Client: A phenylalanine sits on a helix beside a strand of my target, 1,4-dihydroxy-2-naphthoyl-CoA hydrolase from Oscillatoriales. I have a 76-residue minibinder for that site.

Target: MTDLGYIYKRTIRFQDTDAAGVVYFANILAICHEAYEASLNQAGINLKSFFVNPDFAIPIVHASVDFRFPLFCGDQILIELNSEIINENSFKIQYEIGLDNSNQLIAEAITKHICINPKTRQRQPLPSAIIHWLEKA

Starting binder: HGYEVVVPRIPGATIDARIVGDELFVYARIRDPRAFQPVLDFHESLDARWEFFSASFSVIDGEIIIRARLTLREPQ

This is the structural model for those sequences.
């Protein structure tokens, strides 16, 4: 796992919570995706051309969340991203979610990504800019 | 009126739910992308009575697989 050197700060909003007053698992993944986007942007990757690119697509093929403690509206969280190249075509990001004022781990998430040709949908090598981003210390 | 989960019929998806003690295991296979949001809406509806312990989704053979493990919330 490589530390991407990026910590995403975020306050839980009312709209992130469900009828039980806690952040629902799909919303946790959406917040993790915000952190993923922010890390790409910090590395100088243009998000518009990255997500709408005629030469490659890097979809998520797996995501999981393990909850240790609930999150409520008003909670201030920190998300730390760690990366691992799985092979020439794929990588994973691990998200460690904690409260800003604590060392307590609230949740852990994982996303796995594969690089494909958008036309043929066959797997292809990761672009060099993405490899550079993933190998950043 | 025990601990039961009403599993909706969603065209293009298959949902299985199993309660074991105070835990709920939900498995969904989404064959039609249009069923994705209705399946997510079902999972969100569970959060009122059940607390998510873990959840995942994967793309396998062009289908989306969602797995979730939930525990029964304590009565107020």
């Amino acid at each position: 796992m490589t530390d991407l050197g990026y910590i995403y700060k975020r306050t839980i909003r009312f709209q992130d919570t469900d009828a039980a007053g806690v952040v629902y698992f799909a919303n946790i993944l959406a917040i993790c995706h915000e952190a993923y986007e922010a890390s790409l942007n910090q590395a100088g990757i243009n998000l518009k051309s990255f997500f709408v690119n005629p030469d490659f697509a890097i979809p998520i093929v797996h995501a999981s969340v393990d909850f240790r403690f609930p999150l409520f509206c008003g909670d201030q969280i920190l998300i730390e991203l760690n990366s691992e190249i799985i092979n020439e075509n794929s990588f994973k990001i691990q998200y460690e979610i904690g409260l800003d004022n604590s060392n307590q781990l609230i949740a852990e998430a994982i996303t796995k990504h594969i690089c494909i040709n958008p036309k043929t949908r066959q797997r292809q090598p990761l672009p060099s800019a993405i490899i550079h981003w993933l190998e950043k210390a | 009126h025990g601990y039961e989960v009403v599993v909706p019929r969603i065209p293009g998806a298959t949902i299985d739910a199993r309660i074991v003690g105070d835990e709920l295991f939900v498995y969904a296979r989404i064959r039609d992308p249009r069923a994705f949001q209705p399946v997510l809406d079902f999972h969100e509806s569970l959060d009122a009575r059940w607390e998510f312990f873990s959840a995942s989704f994967s793309v396998i053979d062009g289908e989306i697989i969602i797995r979730a493990r939930l525990t029964l919330r304590e009565p107020q």

How do they fit together?

Consultant: Every structure and binding effect here is computed, not measured. The binder's third strand, residues 52 to 59, pairs with the target's strand from Val61 to Phe67. Its first helix lies against the target's Asp18, Tyr24 and that phenylalanine, Phe25. Each design is compared with the template, meaning the best design so far.

Client: What happens with E44V and F52D?

Consultant: Predicted affinity is much lower. In the template, Glu44 on the binder's helix touches target Tyr24, while Phe52 on its strand meets target Phe25 and Phe67. The variant has no reliable pose. A charge among those rings is plausibly costly, but either substitution could be responsible.

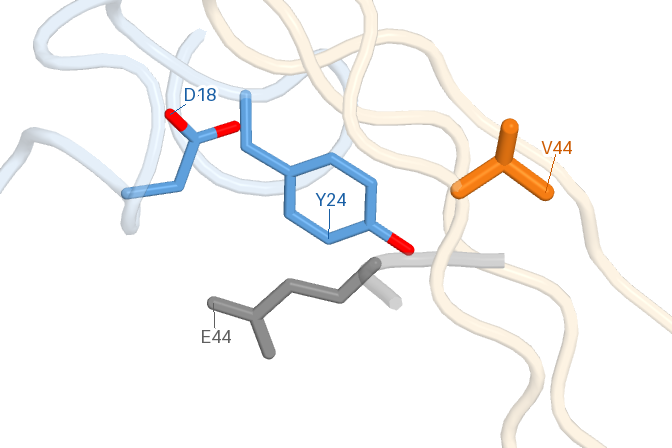
E44V is overlaid on the template's pose near target Asp18 and Tyr24, with the old side chain gray, the new one orange and target residues blue. Throughout, dashed lines are the polar contacts of just the one model drawn; a bond that most other predictions lack is treated as absent in the text.

Client: And E44I with A55V?

Consultant: This pair lowers predicted affinity. Binder Ala55 rests against target Phe25 and shares a backbone hydrogen bond with target Val65. Valine may crowd that spot, but the new pose is uncertain and the two effects cannot be separated.

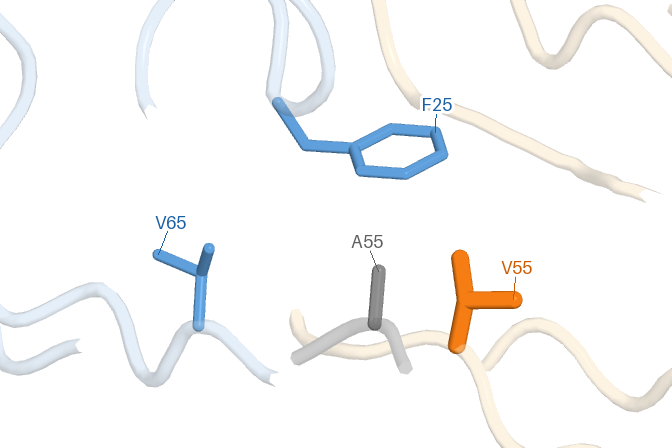
A55V is laid onto the template's pose beside target Phe25 and Val65.

Client: What about E44F and F57N?

Consultant: Predicted affinity is far lower. Phe57 on the binder's strand covers target Leu29 and Ala63, a nonpolar patch that asparagine probably suits poorly. Binder Glu44 changes too, however, and no dependable model shows the new contacts.

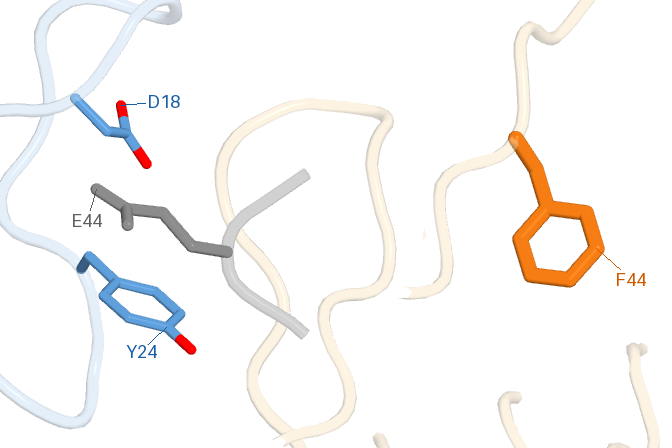
E44F is superimposed on the template's pose near target Asp18 and Tyr24.

Client: How do F53V and V59A fare?

Consultant: Predicted affinity is about the same, so the template stays. These strand positions keep their backbone hydrogen bonds to target Phe67 and Val61, respectively. Such bonds need no particular side chain, which may explain the tolerance.

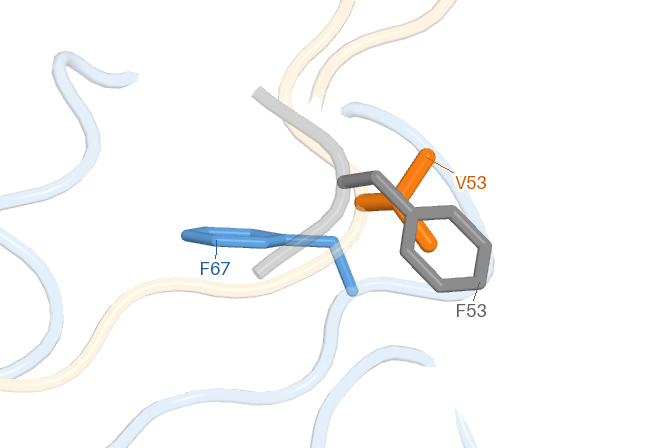
F53V is shown beside target Phe67.

Client: Suppose I combine F53E and S58D?

Consultant: That design has much lower predicted affinity. In the template, binder Phe53 pairs with target Phe67, and binder Ser58 hydrogen-bonds to target His62. With two added acids on the strand, the binder cannot be placed reliably, and this pair alone does not show which matters.

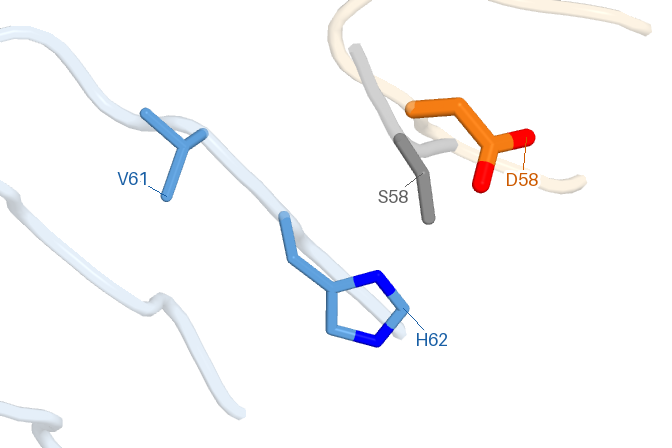
S58D appears with target Val61 and His62.

Client: What do S58H and R73I do?

Consultant: They leave predicted affinity far lower. Histidine may be too bulky to reproduce the serine's bond to target His62, while Arg73, in a binder loop, only grazes target Ala20 and Val22. Without a trustworthy pose, the cause stays open.

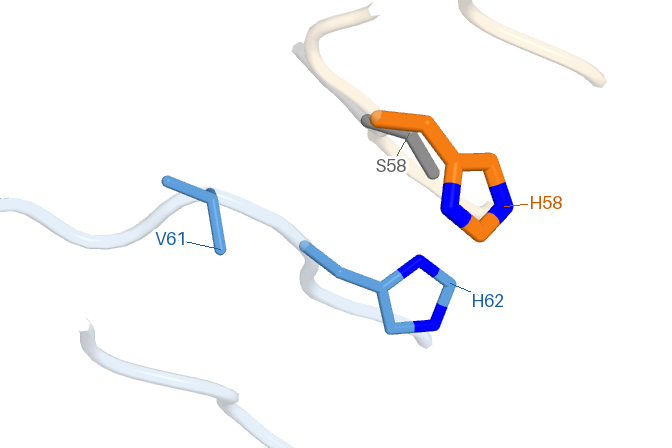
S58H is overlaid on the template's pose by target Val61 and His62.

Client: And E44A together with F53H?

Consultant: Predicted affinity is lower. Alanine removes most of the side chain that lies against target Tyr24, and histidine changes the ring opposite target Phe67. The new contacts are uncertain. Every design so far that replaces binder Glu44 suffers, though each carries a second substitution.

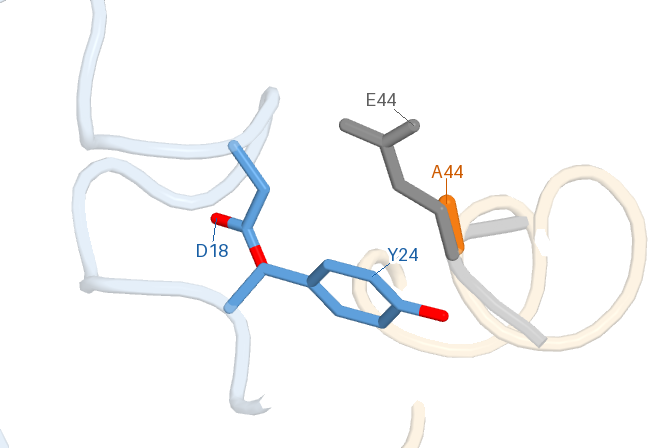
E44A is shown near target Asp18 and Tyr24.

Client: What about S58D alone?

Consultant: Predicted affinity is higher, and this becomes the template. Binder Asp58 keeps the hydrogen bond to target His62 and also presses against that residue. A carboxylate is a good partner for a histidine's NH, which probably helps. This also points to F53E as the trouble in the earlier pair.

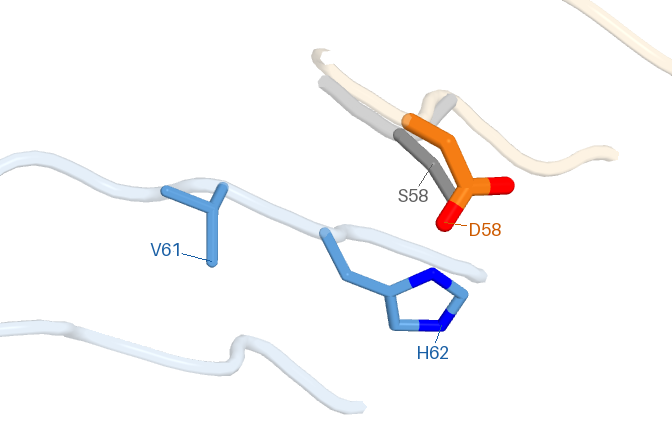
S58D is drawn alongside target Val61 and His62.

Client: How does F57I compare?

Consultant: Predicted affinity is essentially unchanged, and the template stays. Binder Phe57 now touches target Phe25 and Leu29. Isoleucine keeps the Phe25 contact and the backbone pairing with target Ala63, but loses Leu29 and a backbone hydrogen bond to target His62. A smaller hydrophobic side chain seems sufficient.

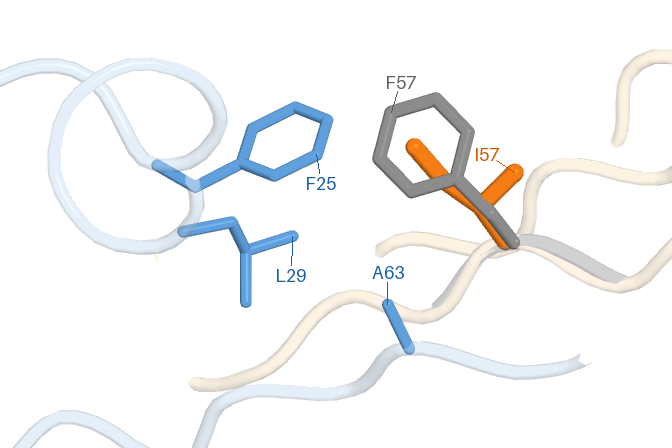
F57I is shown among target Phe25, Leu29 and Ala63.

Client: And D47G combined with F57I?

Consultant: Together they give higher predicted affinity, and both enter the template. Binder Ile57 behaves as before, so the gain probably comes from D47G on the helix. Binder Asp47 sits against target Asp18, putting two negative charges together. Glycine only brushes target Asp18 and Ala20, presumably relieving the repulsion. Binder Glu44 also loses a contact with that aspartate.

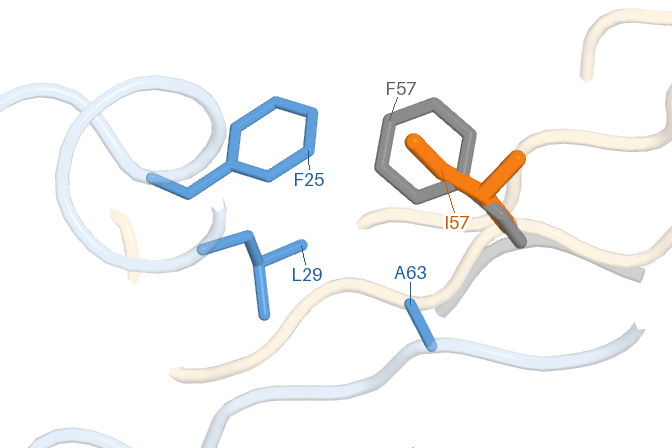
F57I in this design appears with target Phe25, Leu29 and Ala63.

Client: What does A55N do?

Consultant: It sharply lowers predicted affinity. Asparagine keeps alanine's contacts with target Phe25 and Val65, and adds a hydrogen bond to the Val65 backbone. Binder Ser54 trades packing against target Asp66 for a hydrogen bond, and binder Glu44 meets target Asp18 again. The extra bonds apparently cannot pay for fitting a larger, polar group beside the aromatic ring.

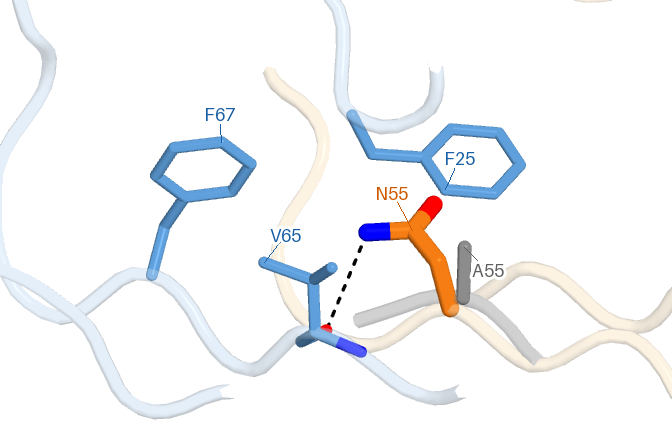
A55N is drawn with target Phe25, Val65 and Phe67.

Client: What about D58F?

Consultant: Predicted affinity comes out much lower. Phenylalanine still touches target His62 but loses the hydrogen bond, and binder Val59 loses its packing against target Val61. Position 58 seems to need a small hydrogen-bonding partner more than added surface.

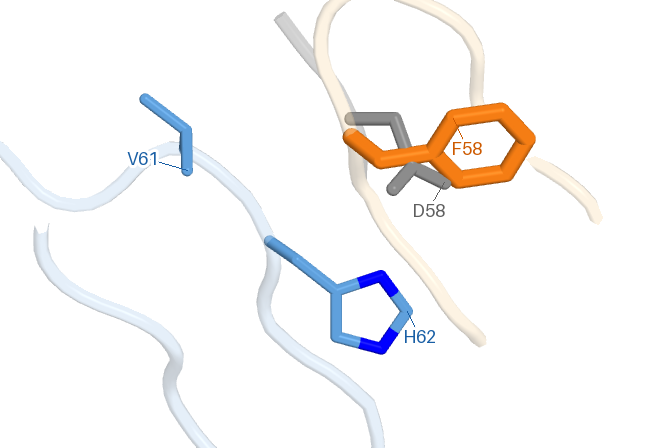
D58F is shown next to target Val61 and His62.

Client: How do L40T and S54L fare?

Consultant: Their predicted affinity is far lower. On the binder's helix, Leu40 makes a backbone hydrogen bond to target Tyr24, whereas threonine merely touches it. Binder His43 gains a bond to that tyrosine but leaves target Phe25. On the strand, leucine replaces serine against target Asp66, putting a greasy group beside a charge. Either change could be costly.

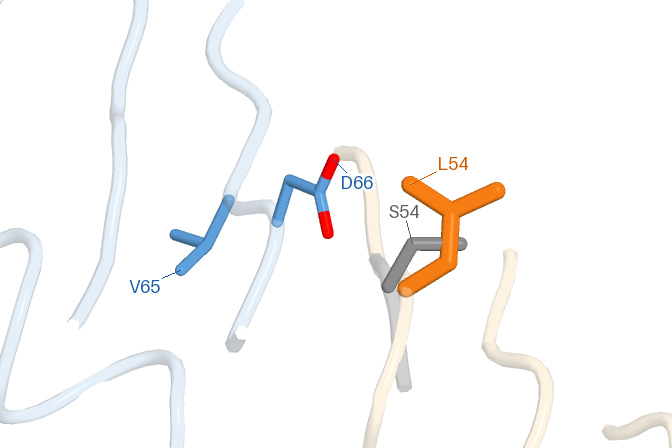
S54L appears beside target Val65 and Asp66.

Client: And F53R?

Consultant: Predicted affinity is higher, so Arg53 joins the template. Its backbone bond to target Phe67 is the same as before, and the contacts do not explain the gain. A preference for positive charge would fit the poor showing of the F53E design, but that is only an inference.

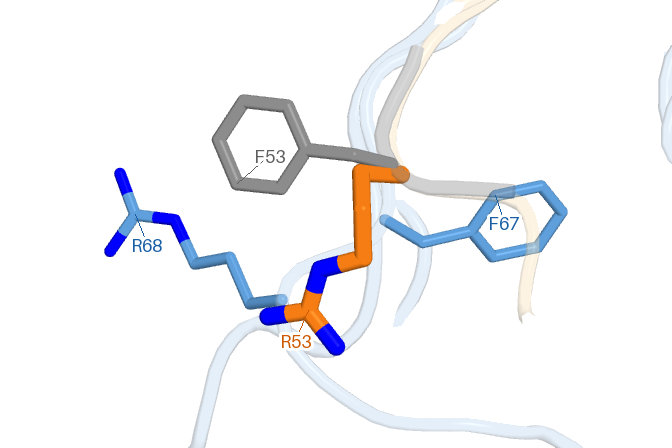
F53R is drawn near target Phe67 and Arg68.

Client: What happens with E44M?

Consultant: Much lower predicted affinity follows. Binder Glu44 lies against target Tyr24 and hydrogen-bonds to it through the backbone, while the methionine design has no reliable pose. This substitution stands alone, so the glutamate itself appears important, although those contacts do not reveal why.

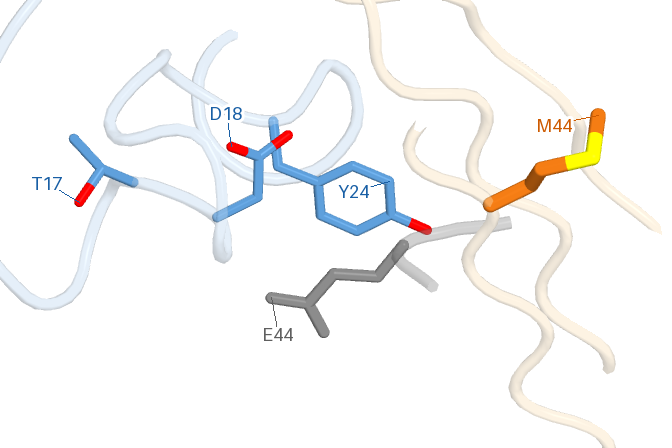
E44M is laid onto the template's pose near target Thr17, Asp18 and Tyr24.

Client: How about A55Y?

Consultant: Predicted affinity is far lower. Tyrosine retains the contacts with target Phe25 and Val65, but binder Ile57 comes off Phe25 and binder Ser54 comes off target Asp66. The large ring probably wedges the surfaces apart. A tight space would also fit the valine and asparagine results.

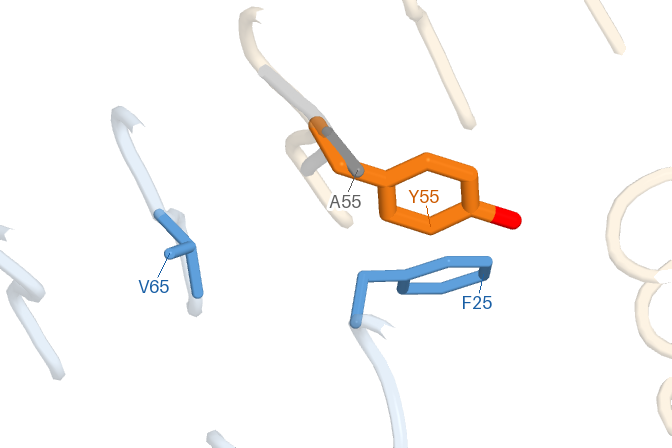
A55Y is shown against target Phe25 and Val65.

Client: What do L40M and V59W give?

Consultant: They give higher predicted affinity, and both are carried forward. Binder Met40 keeps the backbone bond to target Tyr24 and now reaches target Phe25. At the strand's end, Trp59 keeps valine's pairing and packing with target Val61 while spreading over target Ile60, His62 and Ala63. Both plausibly bury more surface, and neither can take sole credit.

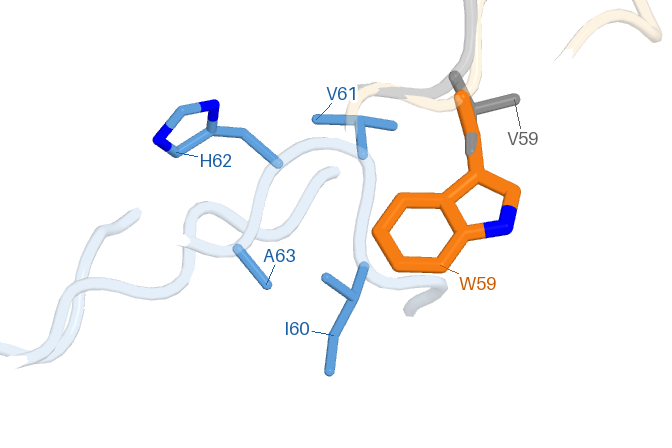
V59W is drawn with target Ile60, Val61, His62 and Ala63.

Client: Which design ranks best overall?

Consultant: That one, carrying L40M, D47G, F53R, F57I, S58D and V59W. Its predicted affinity is far higher than the starting binder's, and its interface is modelled with confidence.

Final binder: HGYEVVVPRIPGATIDARIVGDELFVYARIRDPRAFQPVMDFHESLGARWEFRSASIDWIDGEIIIRARLTLREPQ

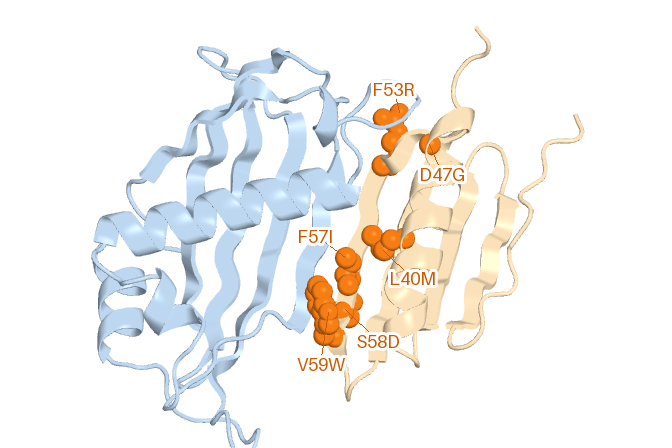
The whole final complex shows the target in pale blue and the binder in pale orange, with side chains that differ from the start as orange spheres.

Client: So what does this target want from a binder?

Consultant: The predictions favor a strand whose positions 53, 55, 57 and 59 pair with the backbone of target Phe67, Val65, Ala63 and Val61. They also favor enclosing target Phe25 with binder Met40, His43, Phe52, a small alanine at 55 and a hydrophobic residue at 57. Elsewhere on the binder, they prefer glutamate at 44 against target Tyr24, aspartate at 58 for target His62, arginine at 53, and tryptophan at 59, at least in combination with Met40.

They disfavor an acid at binder position 47, beside target Asp18, and probably one at 53. They also argue against enlarging the binder's Ala55, putting a bulky ring at 58, or swapping its Glu44 for a nonpolar side chain.